# Editing a nanobody against a Methylobacterium DUF6894 protein

The target was a DUF6894 family protein from an unclassified Methylobacterium: MSERFYFDLTNGLSTISDEVGVSAIDLDDAIRQAGEALAEMREDNELANDADQWMMIIRNASGKTVRVLPVIPRDPAAAMAS

The starting binder was a nanobody: QVQLQESGGGLVQPGGSLRLSCAASGRTFSTYYMGWFRQAPGKGREFVASISWDGGSTDYTDSVKGRFTISRDNAKNTMYLQMNNLKPEDTATYYCARLYPVLSPAIYAILGHWGQGTQVTVSS

The two are predicted to dock like this:
């Protein structure tokens, strides 16, 4: 049994709403799919401008926001902790 | 990172046909969703068609359904758009793009990595 989730992108000024959605087993699976997309976008430096704090919003089939993920993650290890 | 090159555009009469090609290099093409977009003069870039990595799922904007067919040949790292029964309204610069999984076509209005495209002109 699967559920449909929607992945919007926003920087607080502009929001691009997902009207199509994807099938996922549950929220954890939807987050995994979102993570794959974000990893590929980061490889291509999409939306990487520091002045634009882009976020992905995961909505369920009822339209309710169930998770928010940053497009550019904060990585504490990059702060010379390594 | 994949590099993409569009080709196959031209001038054609209404009712005619063209086949566009999108050649990919760099990274493995067969792991990516791909799509075609177009931009007419004075308009924003709009989604035309998309195809999944294995070719098993396709989608089309309503205005091209039944006339355009997207396909791919993963052995040749090439995607195609067969355009039949062309109309003057199809006149635009056509762009190919790798798509990211799960993202709606509308997001690509804000992504910034577009090539030169290939011009399709439908005029009598």

The site on the target combined a hydrophobic patch (Phe7, Leu9, Ile16, Val22, Trp54), a helix face bearing Ala34, Ala37 and Met41, and an acidic cluster (Glu40, Asp44, Glu46). The nanobody reached it almost entirely through its CDR3 loop, where every edit below lies. Residues are numbered sequentially along each chain, not by an antibody scheme.

All structures and binding outcomes here were computed, not measured. Each round edited the current lead, initially the starting nanobody, and was compared with it.

## Round 1: Ala106Ser

Ala106Ser was predicted to leave binding about the same. Alanine had only grazed the target's Ile16, and serine brushed Ile16 and Ser17 without its hydroxyl finding a hydrogen bond. Elsewhere, the binder's Arg27 lost a salt bridge to the target's Glu43, and its Ile110 lost contact with Leu47. The edit was not kept.

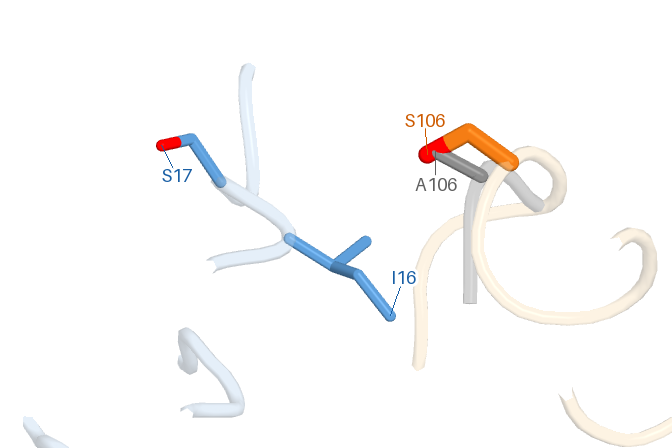
Ala106Ser near the target's Ile16 and Ser17, with the old side chain gray, the new one orange and target residues blue. Only one of the repeated predictions is pictured each time, with dashes for its possible hydrogen bonds; only those that persist from model to model count as bonds in the text.

## Round 2: Pro101Ile/Ala109Leu

Together, Pro101Ile/Ala109Leu were predicted to impair binding. Pro101 had rested against the target's Ala37 and Glu40, while Ala109 had no consistent partner. The variant could not be placed reliably, so its contacts were unknown. Added bulk or the loss of proline's rigidity may have disturbed the loop. Both edits were dropped.

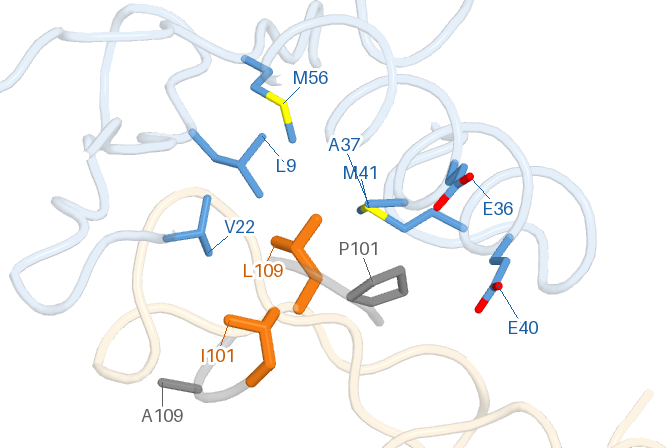
Pro101Ile/Ala109Leu laid onto the earlier pose, near the target's Leu9, Val22, Ala37, Glu40 and Met41.

## Round 3: Tyr100Asn/Leu111Pro

Tyr100Asn/Leu111Pro was predicted to impair binding and was discarded. Tyr100 had lain against the target's Glu40 and Met41 and hydrogen-bonded to Asp44 and Glu46, while Leu111 had met Glu46 and Leu47. No dependable pose emerged. Asparagine has less reach than tyrosine, and proline restricts the backbone, so either could have been responsible.

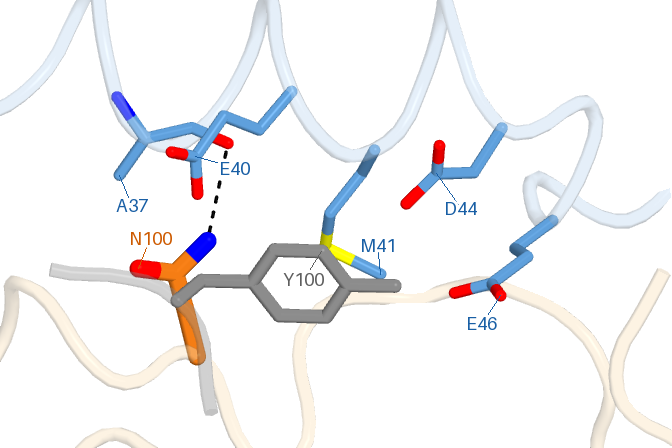
Tyr100Asn beside the target's Ala37, Glu40, Met41, Asp44 and Glu46.

## Round 4: Leu103Pro/Ile110Val

The pair Leu103Pro/Ile110Val was predicted to impair binding. Leu103 had touched the target's Met41, and Ile110 had nestled against Ile16, Leu47 and Trp54. Both edits trimmed hydrophobic side chains, and proline may also have bent the loop, but the modelled complex was too uncertain to separate these effects. The starting design remained the current lead.

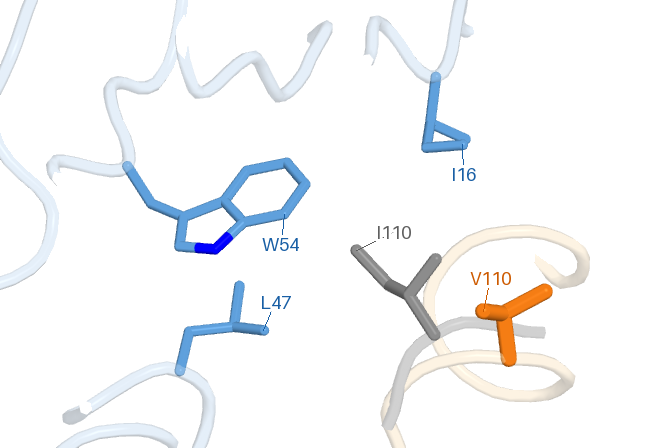
Ile110Val laid onto the earlier pose, with the target's Ile16, Leu47 and Trp54.

## Round 5: Tyr100Arg

Tyr100Arg alone was predicted to improve binding. In place of tyrosine's hydrogen bonds to the target's Asp44 and Glu46, arginine formed salt bridges with Glu40 and Glu46 and lay along Ala37 and Met41. Its long aliphatic stem and positive tip plausibly suited a hydrophobic surface edged with acids.

The binder's Tyr108 also gained contact with the target's Met41, and its Ile110 and Leu111 with Leu9, although Pro101 loosened from the helix and Arg27 lost its salt bridge. This variant became the current lead.

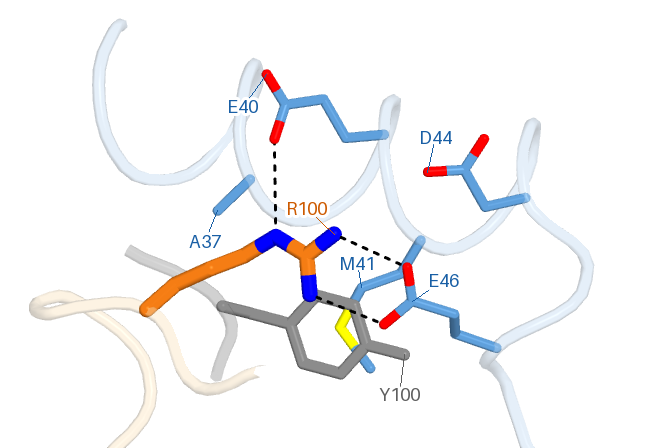
Tyr100Arg among the target's Ala37, Glu40, Met41, Asp44 and Glu46.

## Round 6: Val102Gly/Ser104Pro/Ile110Val

Val102Gly/Ser104Pro/Ile110Val was predicted to improve binding, and all three edits were carried forward. Glycine gave up most of valine's contact with the target's Phe7, Val22, Gln33 and Ala34. Proline, replacing a serine that had only skimmed Asp18, settled against Phe7, Asp18, Gly21 and Val22. Val110 retained isoleucine's contacts with Leu9, Ile16 and Trp54.

The binder's Arg100 added a salt bridge to Asp44, and its Leu103 reached Ala34. Glycine may have let the loop turn so that proline could cover the hydrophobic surface, though no edit was isolated.

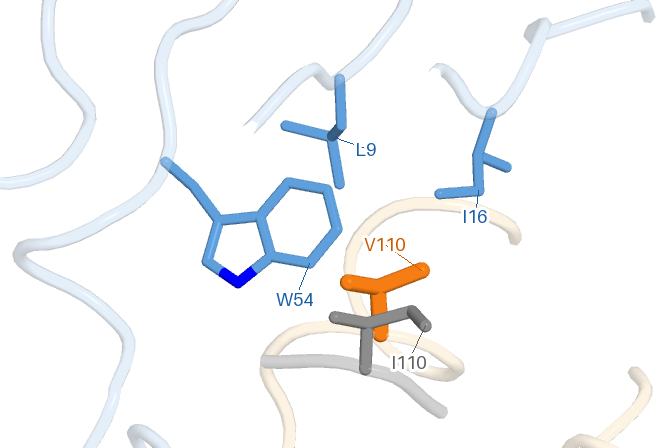
Ile110Val against the target's Leu9, Ile16 and Trp54.

## Round 7: Arg100Tyr/Gly102Val/Pro104Ser

Arg100Tyr/Gly102Val/Pro104Ser was predicted to impair binding severely and was rejected. It restored the starting sequence except for Val110, giving up arginine's salt bridges and proline's fit against the target's Phe7 and Val22. The variant had no trustworthy pose. Evidently Val110 alone could not sustain the earlier gains.

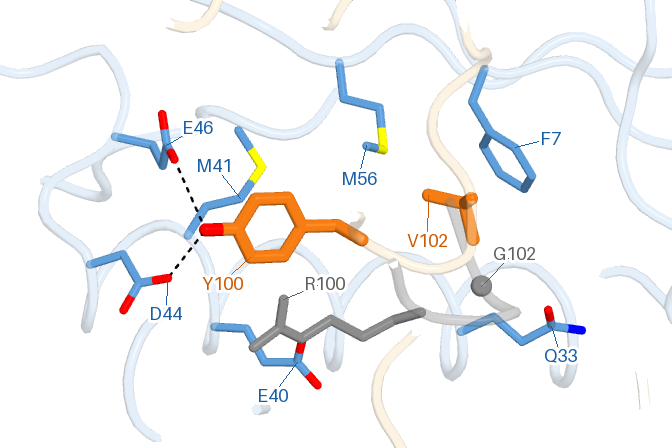
Arg100Tyr/Gly102Val near the target's Phe7, Gln33, Glu40, Met41, Asp44 and Glu46.

## Round 8: Val110Phe/Leu111Glu

With Val110Phe/Leu111Glu, binding was predicted to be greatly impaired. Val110 had fitted against the target's Leu9, Ile16 and Trp54, and Leu111 against Leu9, Ala51, Trp54 and Val71. The new contacts could not be established, but phenylalanine may have crowded this patch, and burying glutamate's charge there would be costly. Neither edit was kept.

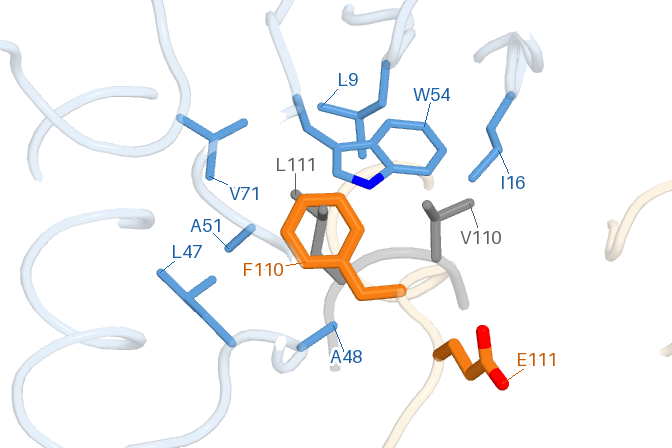
Val110Phe/Leu111Glu with the target's Leu9, Ile16, Ala51, Trp54 and Val71.

## Round 9: Pro104Tyr/Tyr108Phe

Pro104Tyr/Tyr108Phe was predicted to impair binding sharply, leaving the current lead in place. Pro104 had sat against the target's Phe7 and Val22, and Tyr108 against Met41. The variant's position was unresolved. Exchanging a compact, rigid proline for a large aromatic side chain seemed the likelier cause, since Tyr108Phe removed only a hydroxyl.

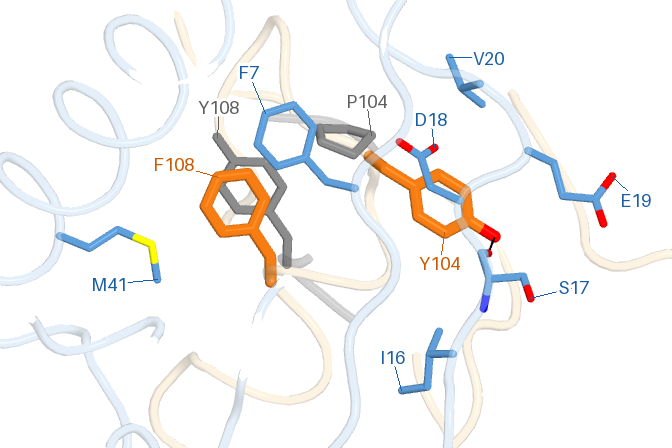
Pro104Tyr/Tyr108Phe near the target's Phe7, Asp18, Val20 and Met41.

## Round 10: Arg100Tyr/Tyr108Phe

Arg100Tyr/Tyr108Phe was predicted to make little difference to binding and was not adopted. Tyr100 kept arginine's contacts with the target's Ala37, Glu40 and Met41, but traded the salt bridges for a hydrogen bond to Asp44. Phe108 still met Met41, while the binder's His113 lost a backbone hydrogen bond with Glu46.

Arginine's advantage therefore seemed to depend on the surrounding loop. The result also pointed to positions 102 and 104 as the trouble in round 7, and to Pro104Tyr in round 9.

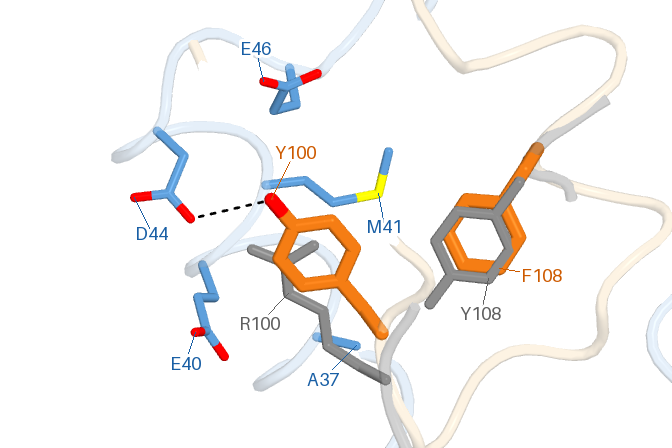
Arg100Tyr/Tyr108Phe beside the target's Ala37, Glu40, Met41, Asp44 and Glu46.

## Round 11: Arg100Val/Gly102Ala/Tyr108Asn

The combination Arg100Val/Gly102Ala/Tyr108Asn was predicted to impair binding heavily and was set aside. No reliable pose was found. Valine could not replace arginine's bonds to the target's acids, alanine added a methyl group close to Gln33 and Ala34, and asparagine lacked the ring that had covered Met41. Any of these could have contributed.

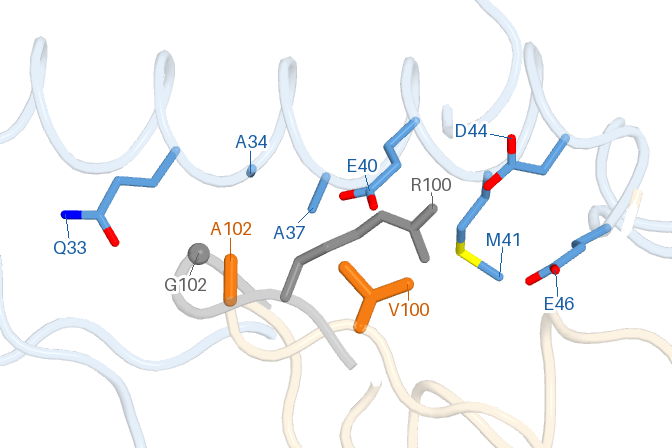
Arg100Val/Gly102Ala near the target's Gln33, Ala34, Ala37, Glu40, Met41, Asp44 and Glu46.

## Round 12: Ala106Ser/Gly112Asn

Ala106Ser/Gly112Asn was predicted to improve binding and became the current lead. Ser106 added light contact with the target's Phe7 and Asp18 to alanine's with Leu9, Ile16 and Ser17. Asn112, like glycine, brushed Glu46 and Ala48, and also approached Met41. The binder's Ile107 gained contact with Phe7.

These small shifts did not clearly explain the gain. Ala106Ser had been neutral in round 1, which hinted at Asn112, but the loop had changed since then.

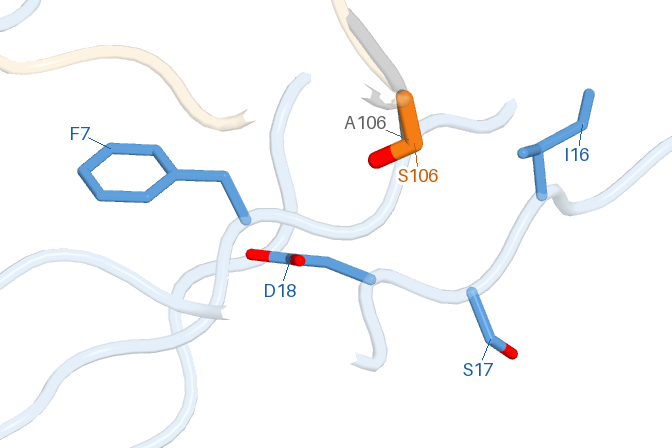
Ala106Ser near the target's Phe7, Ile16, Ser17 and Asp18.

## Round 13: Pro105Trp

Predicted binding was essentially unchanged by Pro105Trp. Proline had leaned on the target's Val20, whereas tryptophan found no lasting partner. That contact thus appeared dispensable, and the large ring may simply have faced solvent. Pro105 was retained.

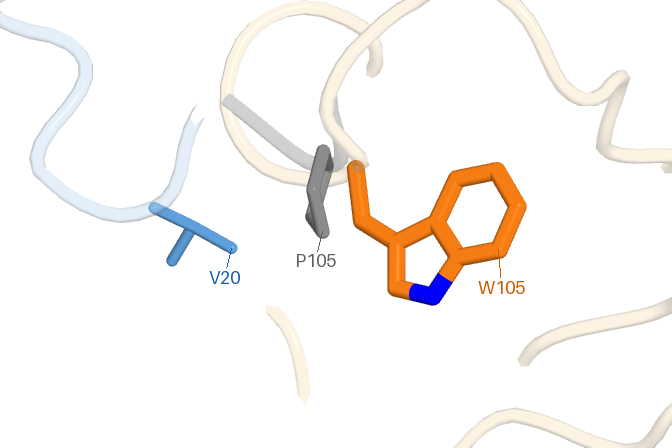
Pro105Trp near the target's Val20.

## Round 14: Pro101Asp/Asn112Arg

Pro101Asp/Asn112Arg was predicted to improve binding, and both edits were kept. Asp101, like the proline it replaced, only grazed the target's Gln33 and Ala37. Arg112 turned asparagine's faint contacts into firm ones with Met41 and Glu46, including a salt bridge to the latter, while the binder's Ile107 lost contact with Phe7. Another positive charge at the acidic cluster was a plausible explanation, although Arg112 was not tested alone.

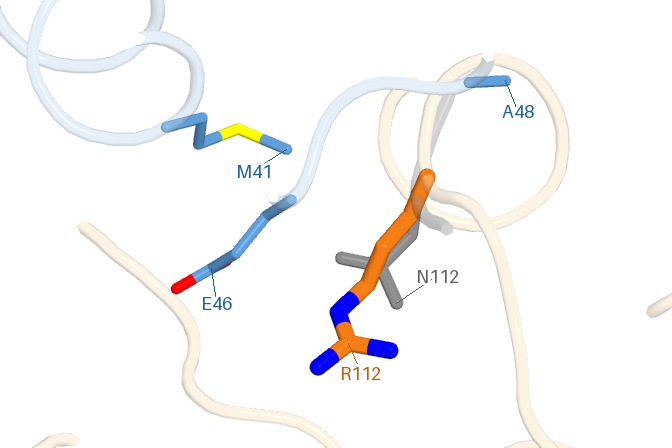
Asn112Arg with the target's Met41, Glu46 and Ala48.

## Round 15: Tyr108Leu

On its own, Tyr108Leu was predicted to impair binding and was not kept. Leucine lost tyrosine's contact with the target's Met41, and the binder's Ile107 regaining Phe7 did not compensate. Since phenylalanine had preserved the contact in round 10, the aromatic ring, a common partner for methionine, probably mattered more than the hydroxyl.

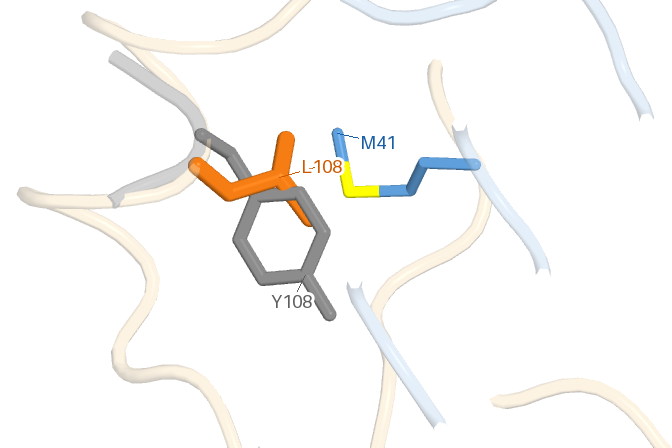
Tyr108Leu beside the target's Met41.

## Round 16: Leu103Asn/Leu111Ile

Leu103Asn/Leu111Ile was predicted to impair binding drastically and was dropped. Leu103 had lain against the target's Ala34, Ala37 and Leu38. Leu111 had contacted Leu9, Trp54 and Val71 and formed a backbone hydrogen bond with Ala48. The variant's placement was uncertain. A polar amide may have suited the helix face poorly, or isoleucine's branching near the backbone may have spoiled the fit.

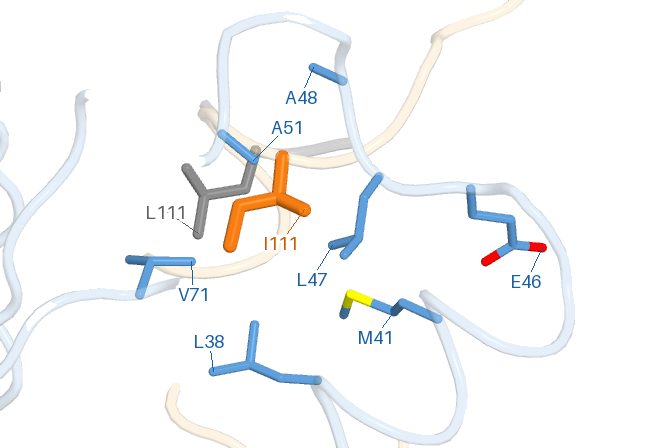
Leu111Ile near the target's Leu38, Met41, Leu47, Ala48, Ala51 and Val71.

## The final design and what the target wants

The best design came from round 14 and carried Tyr100Arg/Pro101Asp/Val102Gly/Ser104Pro/Ala106Ser/Ile110Val/Gly112Arg. It was predicted to bind far better than the starting nanobody, with a confidently modelled interface.

Final sequence: QVQLQESGGGLVQPGGSLRLSCAASGRTFSTYYMGWFRQAPGKGREFVASISWDGGSTDYTDSVKGRFTISRDNAKNTMYLQMNNLKPEDTATYYCARLRDGLPPSIYAVLRHWGQGTQVTVSS

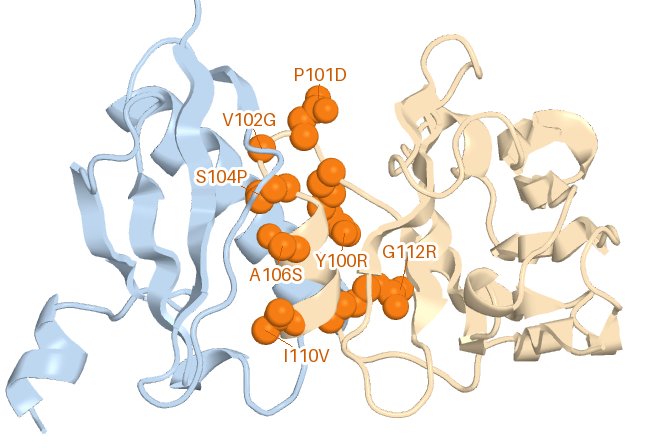
The final complex, with the target pale blue, the binder pale orange and side chains that differ from the start as orange spheres.

The predictions favored long, positive side chains facing the target's Glu40, Asp44 and Glu46, supplied by the binder's Arg98, Arg100 and Arg112, although tyrosine could also serve at position 100. Nearby, the target's Met41 favored an aromatic ring at binder position 108.

The hydrophobic surfaces favored modest aliphatic side chains: the binder's Leu103 on the helix, Pro104 against the target's Phe7 and Val22, and Ile107, Val110 and Leu111 around Leu9, with Val110 and Leu111 also meeting Trp54. Glycine at binder position 102 accompanied this arrangement, and the backbones of Leu111 and His113 hydrogen-bonded to the target's Ala48 and Glu46. Position 105 appeared tolerant.

The predictions argued against leucine at binder position 108. Less certainly, because these edits came in combinations, they disfavored short side chains at 100, bulky rings at 104 or 110, and replacing the leucines at 103 and 111, particularly with polar residues or proline.